# Interface edits in a nanobody against a putative endonuclease

The target is a putative endonuclease from Gammaproteobacteria.

Target sequence: MEKEAACQWHLYVIEMANGALYTGITTDVERRLAEHRAGRGAKALRGKGPLQLVYQQAVGDRGEALRLEAGVKRLSAQGKRRWMAERRVKA

Starting nanobody (numbered sequentially, not by an antibody scheme): QVKLQQSGGGLVQPGGSLRLSCAASESIRRFNQVGWYRQAPGNQRELVATIFSSGNIVYADSVKGRFTISRDNAKNTVYLQMNNLEPGDTAVYYCNLVLFSASVGIEDYWGQGTQVTVSS

Predicted complex (target, then binder):
Amino acid sequence: MEKEAACQWHLYVIEMANGALYTGITTDVERRLAEHRAGRGAKALRGKGPLQLVYQQAVGDRGEALRLEAGVKRLSAQGKRRWMAERRVKA
Amino acid sequence: QVKLQQSGGGLVQPGGSLRLSCAASESIRRFNQVGWYRQAPGNQRELVATIFSSGNIVYADSVKGRFTISRDNAKNTVYLQMNNLEPGDTAVYYCNLVLFSASVGIEDYWGQGTQVTVSS
Repeated sequence: MEKEAACQWHLYVIEMANGALYTGITTDVERRLAEHRAGRGAKALRGKGPLQLVYQQAVGDRGEALRLEAGVKRLSAQGKRRWMAERRVKA
Repeated sequence: QVKLQQSGGGLVQPGGSLRLSCAASESIRRFNQVGWYRQAPGNQRELVATIFSSGNIVYADSVKGRFTISRDNAKNTVYLQMNNLEPGDTAVYYCNLVLFSASVGIEDYWGQGTQVTVSS
């Protein structure tokens, strides 16, 4: 298996049913989202469904992912939405 | 305040090549990410290529094997070599430098954009 060579970290953002945002990092966004939806993920997301993945990006190694996650978490909800929109804007 | 100056865009025929440049007003070594995004009319902005401080490089699947990102730390410049261009590569290309951490938050700098047009 080439998991170690392809061990790419991602930052992702999930929108809860009430519009609140959750920021996380993982090596496999699809798997982690499934865990969250099944109630096996973060406690903060339990009972908050439906959960919608609204953003993800590759970030490199775990240290870089942790630093980006920390930076994004300092943003307000509106700040997160603006930051994401700059990277996913429809013209 | 970091200033970014882009150059190197233009009109090219399918199969052609262009090299984009993005010169920063200060050292690019301090940034966690240096890279390129693009946006075509009617589409979302998308990542093209990024160099992380670790040295790891990520490319969008649509450009792998055709585009190469590089940097020259002495000139504080990031490059995007674009080969075998296709009409689908037509977009405004933006360089992006990002510094992030718990202590800094996010410092996010964008170039002014440069048009790349691949016409038949």

All structures and binding effects are computed rather than measured, and may be mistaken.

## 1. D108Q

Binder D108, in CDR3, forms a salt bridge with target R87 and lies near the like charge of target E86. The D108Q variant is predicted to associate about as readily as the baseline, here the starting design, and is not kept. Q108 hydrogen-bonds to both residues, so relief from repulsion may offset the lost salt bridge.

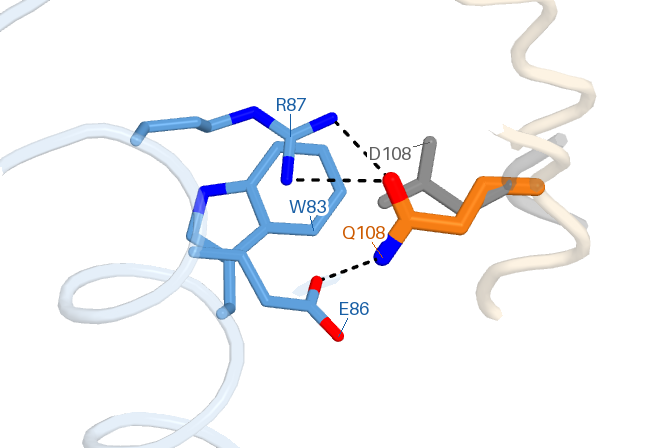
D108Q beside target W83, E86 and R87, with the old side chain gray, the new one orange and target residues blue. Each close-up shows one of several predicted models, with close polar atoms joined by dashes; the description keeps to bonds found in a majority of the models.

## 2. N32L, F52V and V98L

Binder F52, in CDR2, rests on target V59, G60 and E64. N32 in CDR1 grazes target E64 and R67, and V98 in CDR3 grazes target R87. The three edits loosen the binder's predicted grip and are dropped.

L32 meets target R67 and L68, but binder F100 loses those same partners. V52 retains only target E64, and L98 brushes target L68 and W83. The lost packing may outweigh the gains, though no edit is isolated.

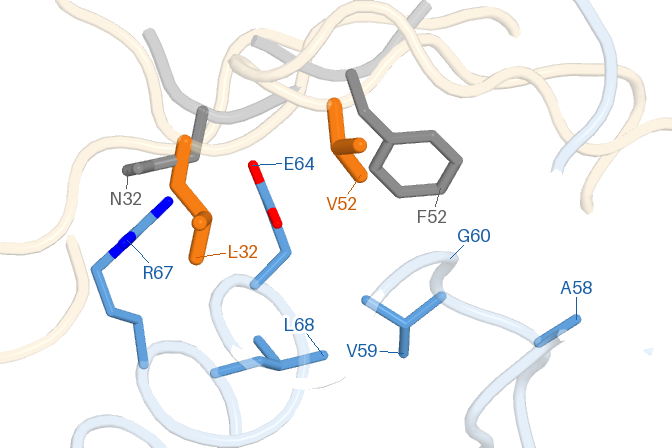
F52V and N32L with target V59, G60, E64, R67 and L68.

## 3. I57V

Binder I57, in CDR2, has no lasting contact with the target. Predicted binding after I57V is about the same, and the baseline stands. Valine also stays clear of the target, which probably explains why shortening this side chain matters little.

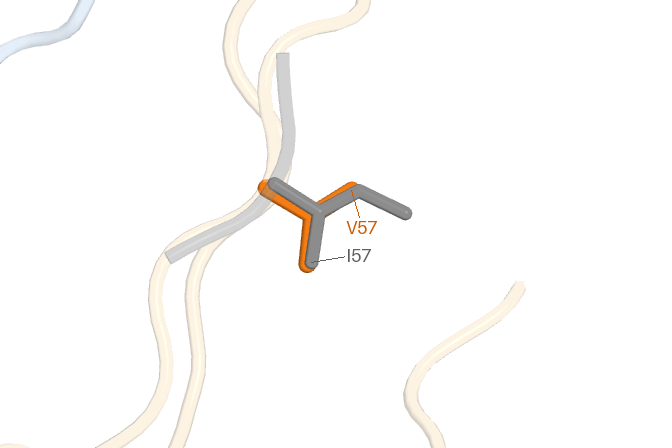
I57V, with no target residue near enough to be drawn.

## 4. F52L

Leucine replaces the binder ring that lies against target V59, G60 and E64. F52L is expected to leave complex formation essentially unaffected and is not adopted. L52 contacts only target V59, suggesting that the aromatic ring and its wider footprint are dispensable.

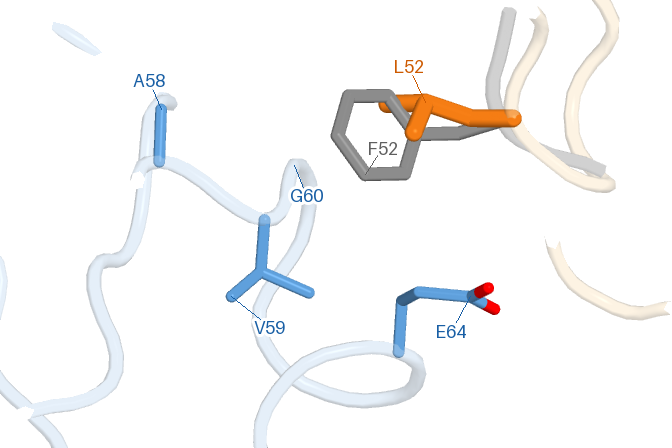
F52L with target A58, V59, G60 and E64.

## 5. F52E, S103R and E107Y

Binder F52 covers target V59, G60 and E64. In CDR3, the S103 backbone hydrogen-bonds to target R74, while E107 has no stable partner. Together, the edits greatly decrease predicted affinity and are discarded.

No reliable bound arrangement emerges. Glutamate beside nonpolar target V59 and acidic target E64 is a plausible liability, but the other edits may contribute.

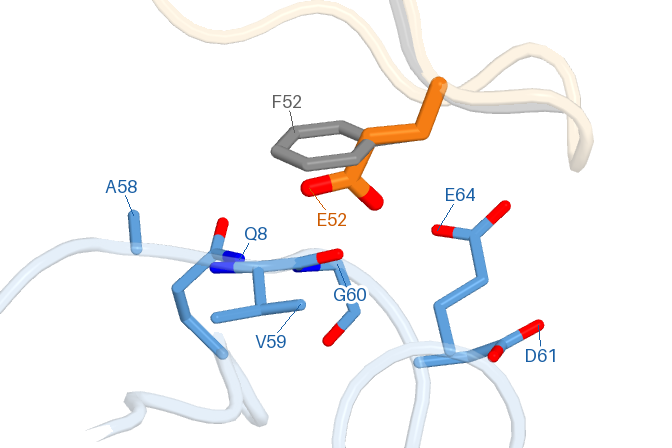
F52E laid onto the baseline pose, near target V59, G60, D61 and E64.

## 6. F52M

Methionine replaces binder F52 against target V59, G60 and E64. With F52M, the binder is predicted to bind more readily, and this variant becomes the baseline.

M52 keeps target V59 and E64, while binder N56 now meets target G60 and hydrogen-bonds to the target V59 backbone. A flexible, unbranched side chain may preserve nonpolar contact while letting the neighboring loop settle closer.

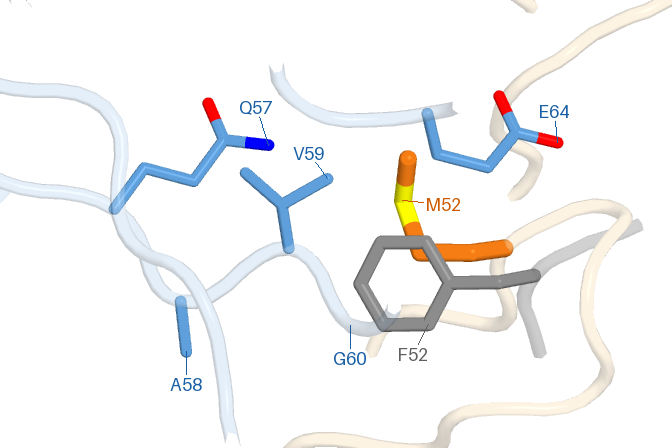
F52M with target Q57, A58, V59, G60 and E64.

## 7. F100V

Binder F100, in CDR3, lies against R67 and L68 on a target helix. The F100V variant is predicted to associate less readily than the baseline and is set aside.

V100 only skims target R67, L68 and G71, and binder N56 loses its recently gained contacts. Valine appears too short in this setting, despite new hydrogen bonds from binder D108 and W110 to target W83 and E86, respectively.

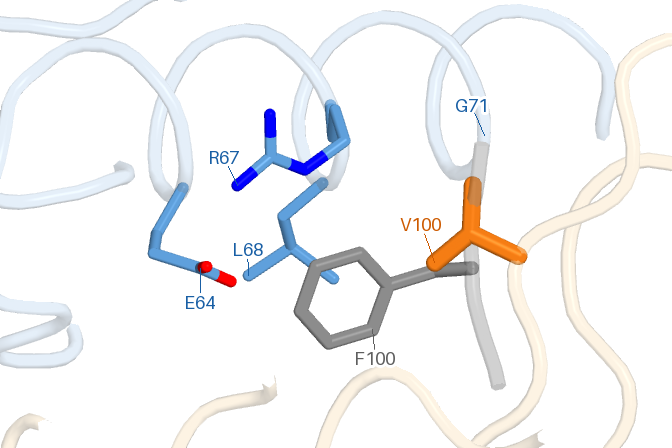
F100V with target E64, R67, L68 and G71.

## 8. Q33T, S53N and G105T

Binder Q33 (CDR1) hydrogen-bonds to target Q57, and binder S53 (CDR2) to target E64. G105 in CDR3 lightly touches target G71 and R74. These edits sharply loosen the modelled grip and are not retained.

The complex cannot be placed with confidence. Disrupted hydrogen bonds or crowding where glycine sat could be responsible, but their effects cannot be separated.

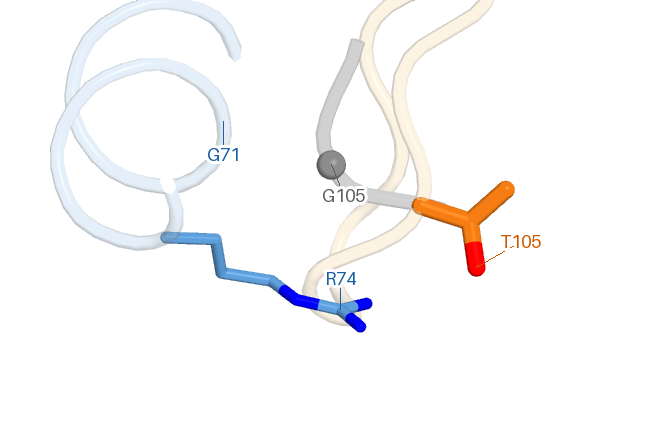
G105T laid onto the baseline pose, beside target G71 and R74.

## 9. N32L, S101Y and I106N

Binder I106, in CDR3, occupies a nonpolar patch formed by target G71, V72, L75 and W83. Binder N32 brushes target E64 and R67, and binder S101 brushes target R67, A70, G71 and R74. Predicted binding after these edits is far weaker, so the baseline stays.

There is no dependable pose to inspect. Placing a polar amide on the nonpolar patch may be costly, although I106N is not tested alone.

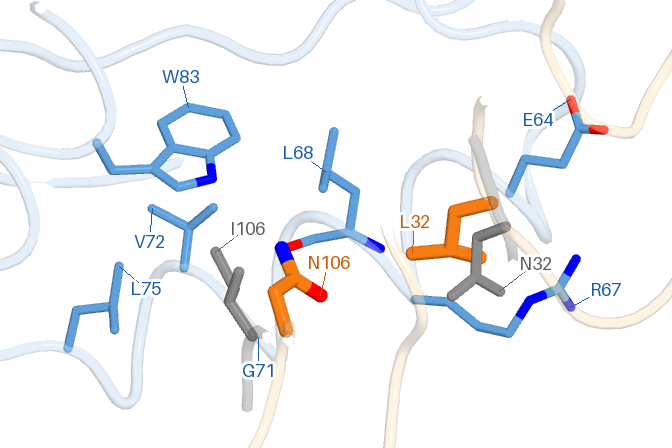
I106N and N32L with target E64, R67, G71, V72, L75 and W83.

## 10. S53R

Binder S53 donates a hydrogen bond to target E64. S53R is predicted to favor complex formation and is carried forward.

R53 forms a salt bridge with target E64, which also gains a hydrogen bond from binder N32. Fuller engagement of this carboxylate apparently outweighs the proximity of positively charged target R67.

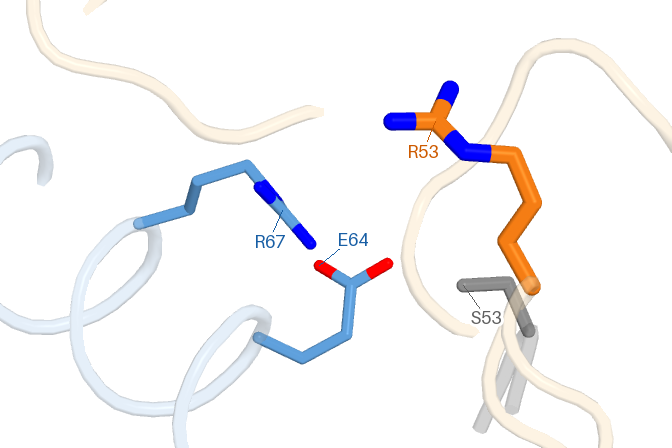
S53R with target E64 and R67.

## 11. M52T, L99R and F100V

Binder M52 contacts target V59 and E64, binder F100 contacts target R67 and L68, and L99 in CDR3 has no consistent partner. The combined edits increase predicted affinity, and all three enter the baseline.

T52 keeps both partners, V100 sits against target L68 and G71, and R99 remains unengaged. Binder S54 now nestles against target E64, hydrogen-bonding through both side chain and backbone. Binder N32 and R53 give up their bonds to that glutamate, and R53 no longer lies near target R67.

A smaller residue at 52 may allow this rearrangement. Since F100V alone was unfavorable, either its effect depends on its neighbors or the other edits cover its cost.

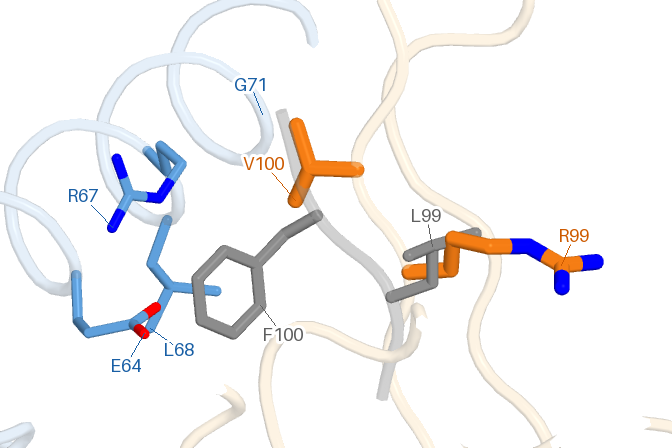
F100V and L99R with target E64, R67, L68 and G71.

## 12. S54I, N56H and N96H

Binder S54 hydrogen-bonds to target D61 and E64. Binder N56 touches target G60 and D61, bonding to the latter's backbone, and N96 in CDR3 bonds to target R87. So edited, the binder is expected to bind far less readily, and the variant is dropped.

Both histidines preserve their predecessors' hydrogen bonds, whereas I54 merely leans on target D61. Binder T52, V98 and V100 each lose some packing. Removing a hydroxyl beside two carboxylates is the likeliest cause, though it is not isolated.

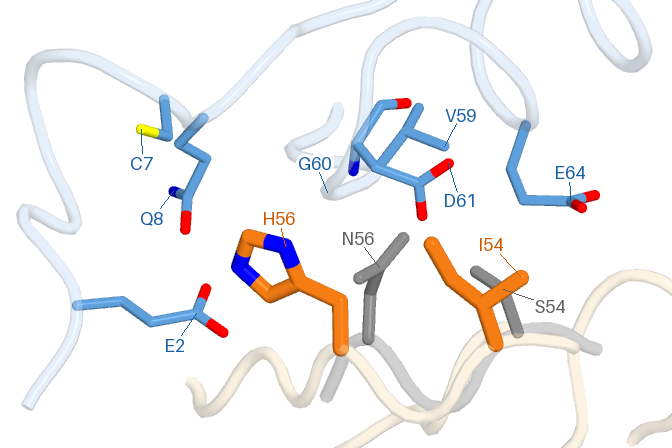
N56H and S54I with target V59, G60, D61 and E64.

## 13. T52F

This edit restores phenylalanine where binder T52 meets target V59 and E64. The variant is predicted to associate less readily than the baseline, so threonine stays.

F52 adds contact with target G60, but binder S54 loses its hold on target E64. The ring probably obstructs that polar arrangement, supporting a contribution from threonine in variant 11.

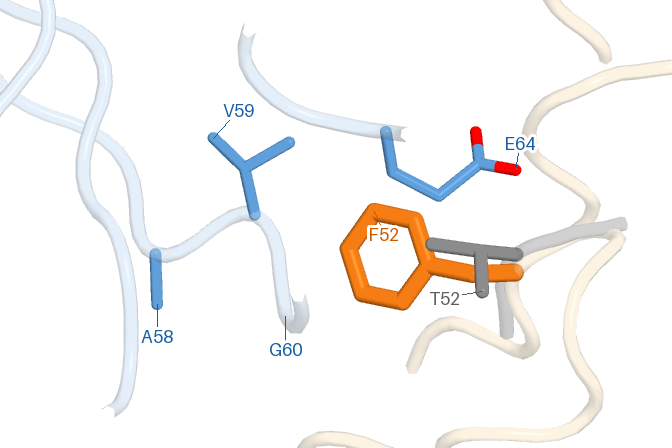
T52F with target A58, V59, G60 and E64.

## 14. S54H

Histidine replaces the binder serine that hydrogen-bonds to target D61 and E64. The computed grip remains much as it was, and the baseline keeps serine.

H54 bonds to and lies against both acids, and binder N56 adds a bond to target D61. The position thus seems to tolerate a larger side chain that can still donate hydrogen bonds.

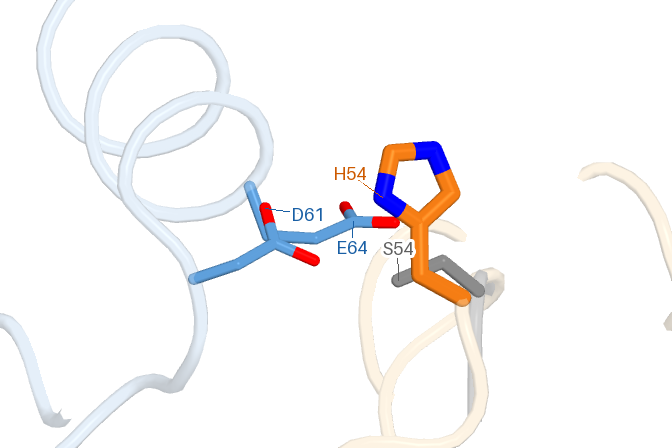
S54H with target D61 and E64.

## 15. V98F

Binder V98 rests against target W83. Predicted binding after V98F is much weaker, and the edit is rejected.

F98 reaches target L68 as well as W83, and binder I106 gains target V72. However, binder S54 loses target E64, and binder R53 approaches the like charge of target R67. Extra bulk in CDR3 may shift the binder at the expense of CDR2.

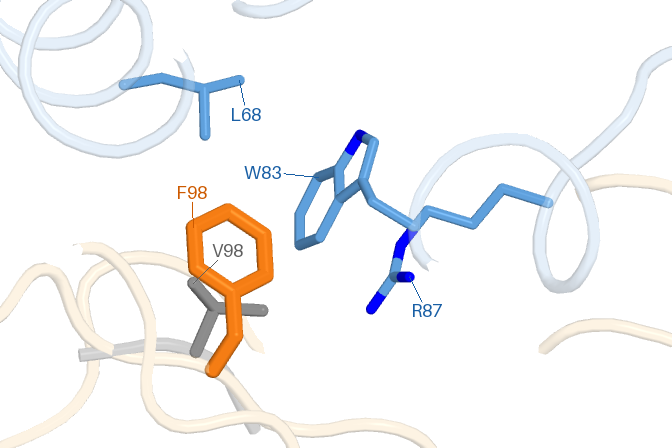
V98F with target L68, W83 and R87.

## 16. Y59F, N96Q and V98L

Binder Y59, in CDR2, grazes target M1, while binder N96 bonds to target R87 and binder V98 contacts target W83. The edits are predicted to strongly disfavor complex formation and are not kept.

F59 meets target E2 and L98 adds target L68, but Q96 loses the hydrogen bond. Binder S54 also loses its side-chain bond and packing with target E64. The resemblance to V98F suggests excess bulk at 98, although N96Q may share the responsibility.

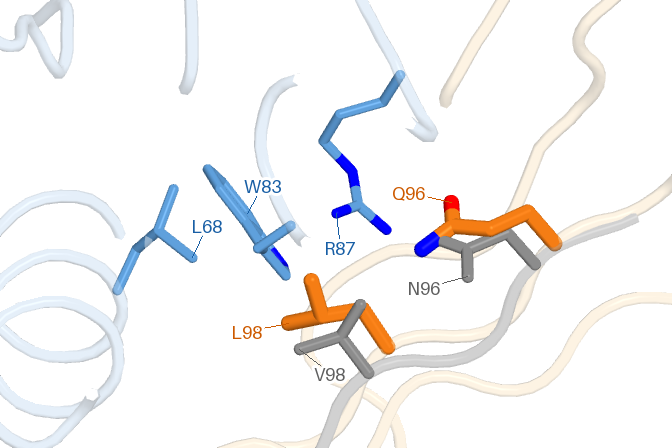
V98L and N96Q with target L68, W83 and R87.

## 17. V98S, V100S and I106Q

Binder V98, V100 and I106 together cover target L68, G71, L75 and W83. The three polar replacements greatly decrease computed affinity, leaving the baseline unchanged.

S98 disengages, S100 retains only target L68, and Q106 still reaches target G71, L75 and W83. Binder N96 also loses its bond to target R87. Polar groups probably pay a price for shedding water against this largely nonpolar surface, even where contact persists.

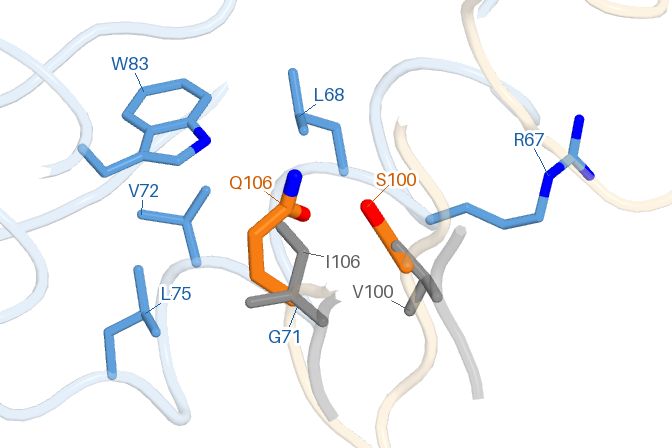
I106Q and V100S with target L68, G71, V72, L75 and W83.

## 18. Q33D

Binder Q33 hydrogen-bonds to Q57 on a target strand. With Q33D, the binder is predicted to bind far less readily, and glutamine is retained.

No trustworthy pose results, so contacts cannot establish the cause. Aspartate is shorter, charged and lacks a side-chain donor, so it may break the bond and leave an unpaired charge near target V59 and L68.

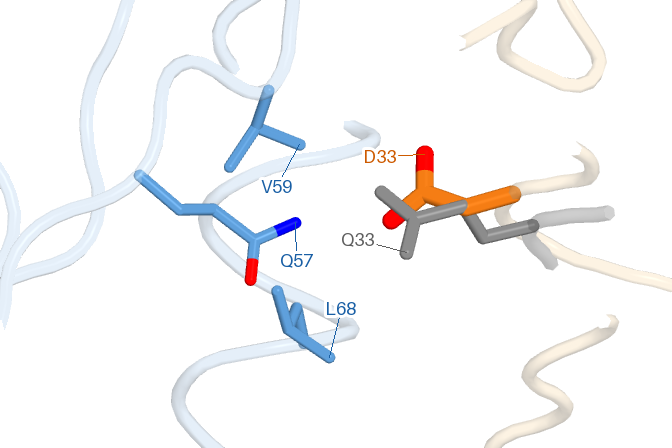
Q33D with target Q57, V59 and L68.

## 19. N56S, V100F and E107Y

Binder N56 contacts target G60 and D61, binder V100 contacts target L68 and G71, and binder E107 has no steady partner. This variant is predicted to associate less readily than the baseline and is not adopted.

S56 hydrogen-bonds to target D61, F100 spreads across target E64, R67 and L68, and Y107 stays unengaged. Despite new hydrogen bonds elsewhere, binder S54 loses target E64. The ring that suited the earlier baseline may now compete with S54, although the edits are not separated.

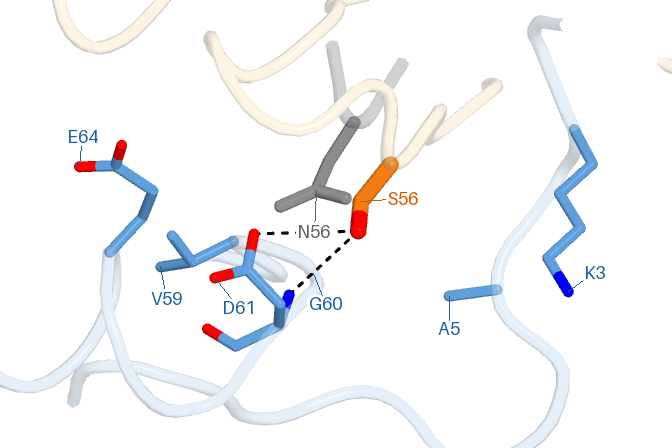
N56S with target V59, G60, D61 and E64.

## The resulting design

Variant 11 is the best overall, with far stronger predicted binding than the start and a confidently modelled interface. Its net edits are F52T, S53R, L99R and F100V.

Final sequence: QVKLQQSGGGLVQPGGSLRLSCAASESIRRFNQVGWYRQAPGNQRELVATITRSGNIVYADSVKGRFTISRDNAKNTVYLQMNNLEPGDTAVYYCNLVRVSASVGIEDYWGQGTQVTVSS

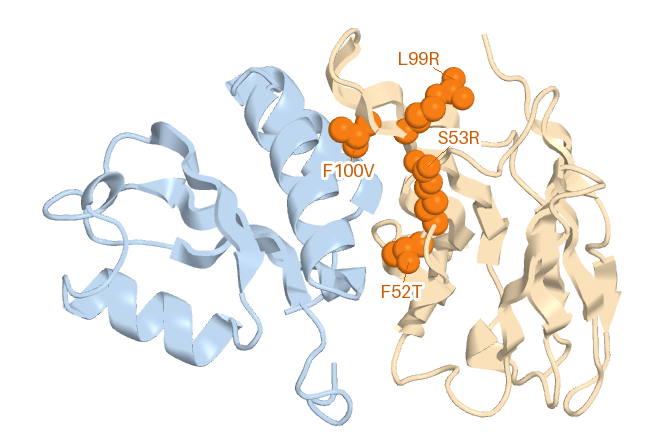
The final complex, with the target pale blue, the binder pale orange and side chains that differ from the start as orange spheres.

## What the predictions favor

At target D61 and E64, the predictions favor hydrogen-bond donors from CDR2: serine or histidine at binder position 54, supported by N56 and by compact threonine rather than phenylalanine at 52. Arginine at binder position 53 helps when introduced, although its salt bridge does not persist. Nearby, they favor keeping binder Q33 opposite target Q57.

Against target L68, G71, L75 and W83, they favor modestly sized nonpolar side chains: binder V98, I106 and, in the final context, V100. Around this patch, binder N96 and D108 pair with target R87, and the backbones of binder S101 and A102 bond to target R74. Framework residues Y37, Q44, R45 and W110 engage target E86 to R88, but their roles are untested.

The predictions argue against aspartate at binder position 33 and added bulk at 98. Less directly, through combined edits, they argue against an acid at 52, a nonpolar residue at 54 and polar replacements across 98, 100 and 106. Extra packing is not rewarded when it costs the bonds between binder position 54 and target E64.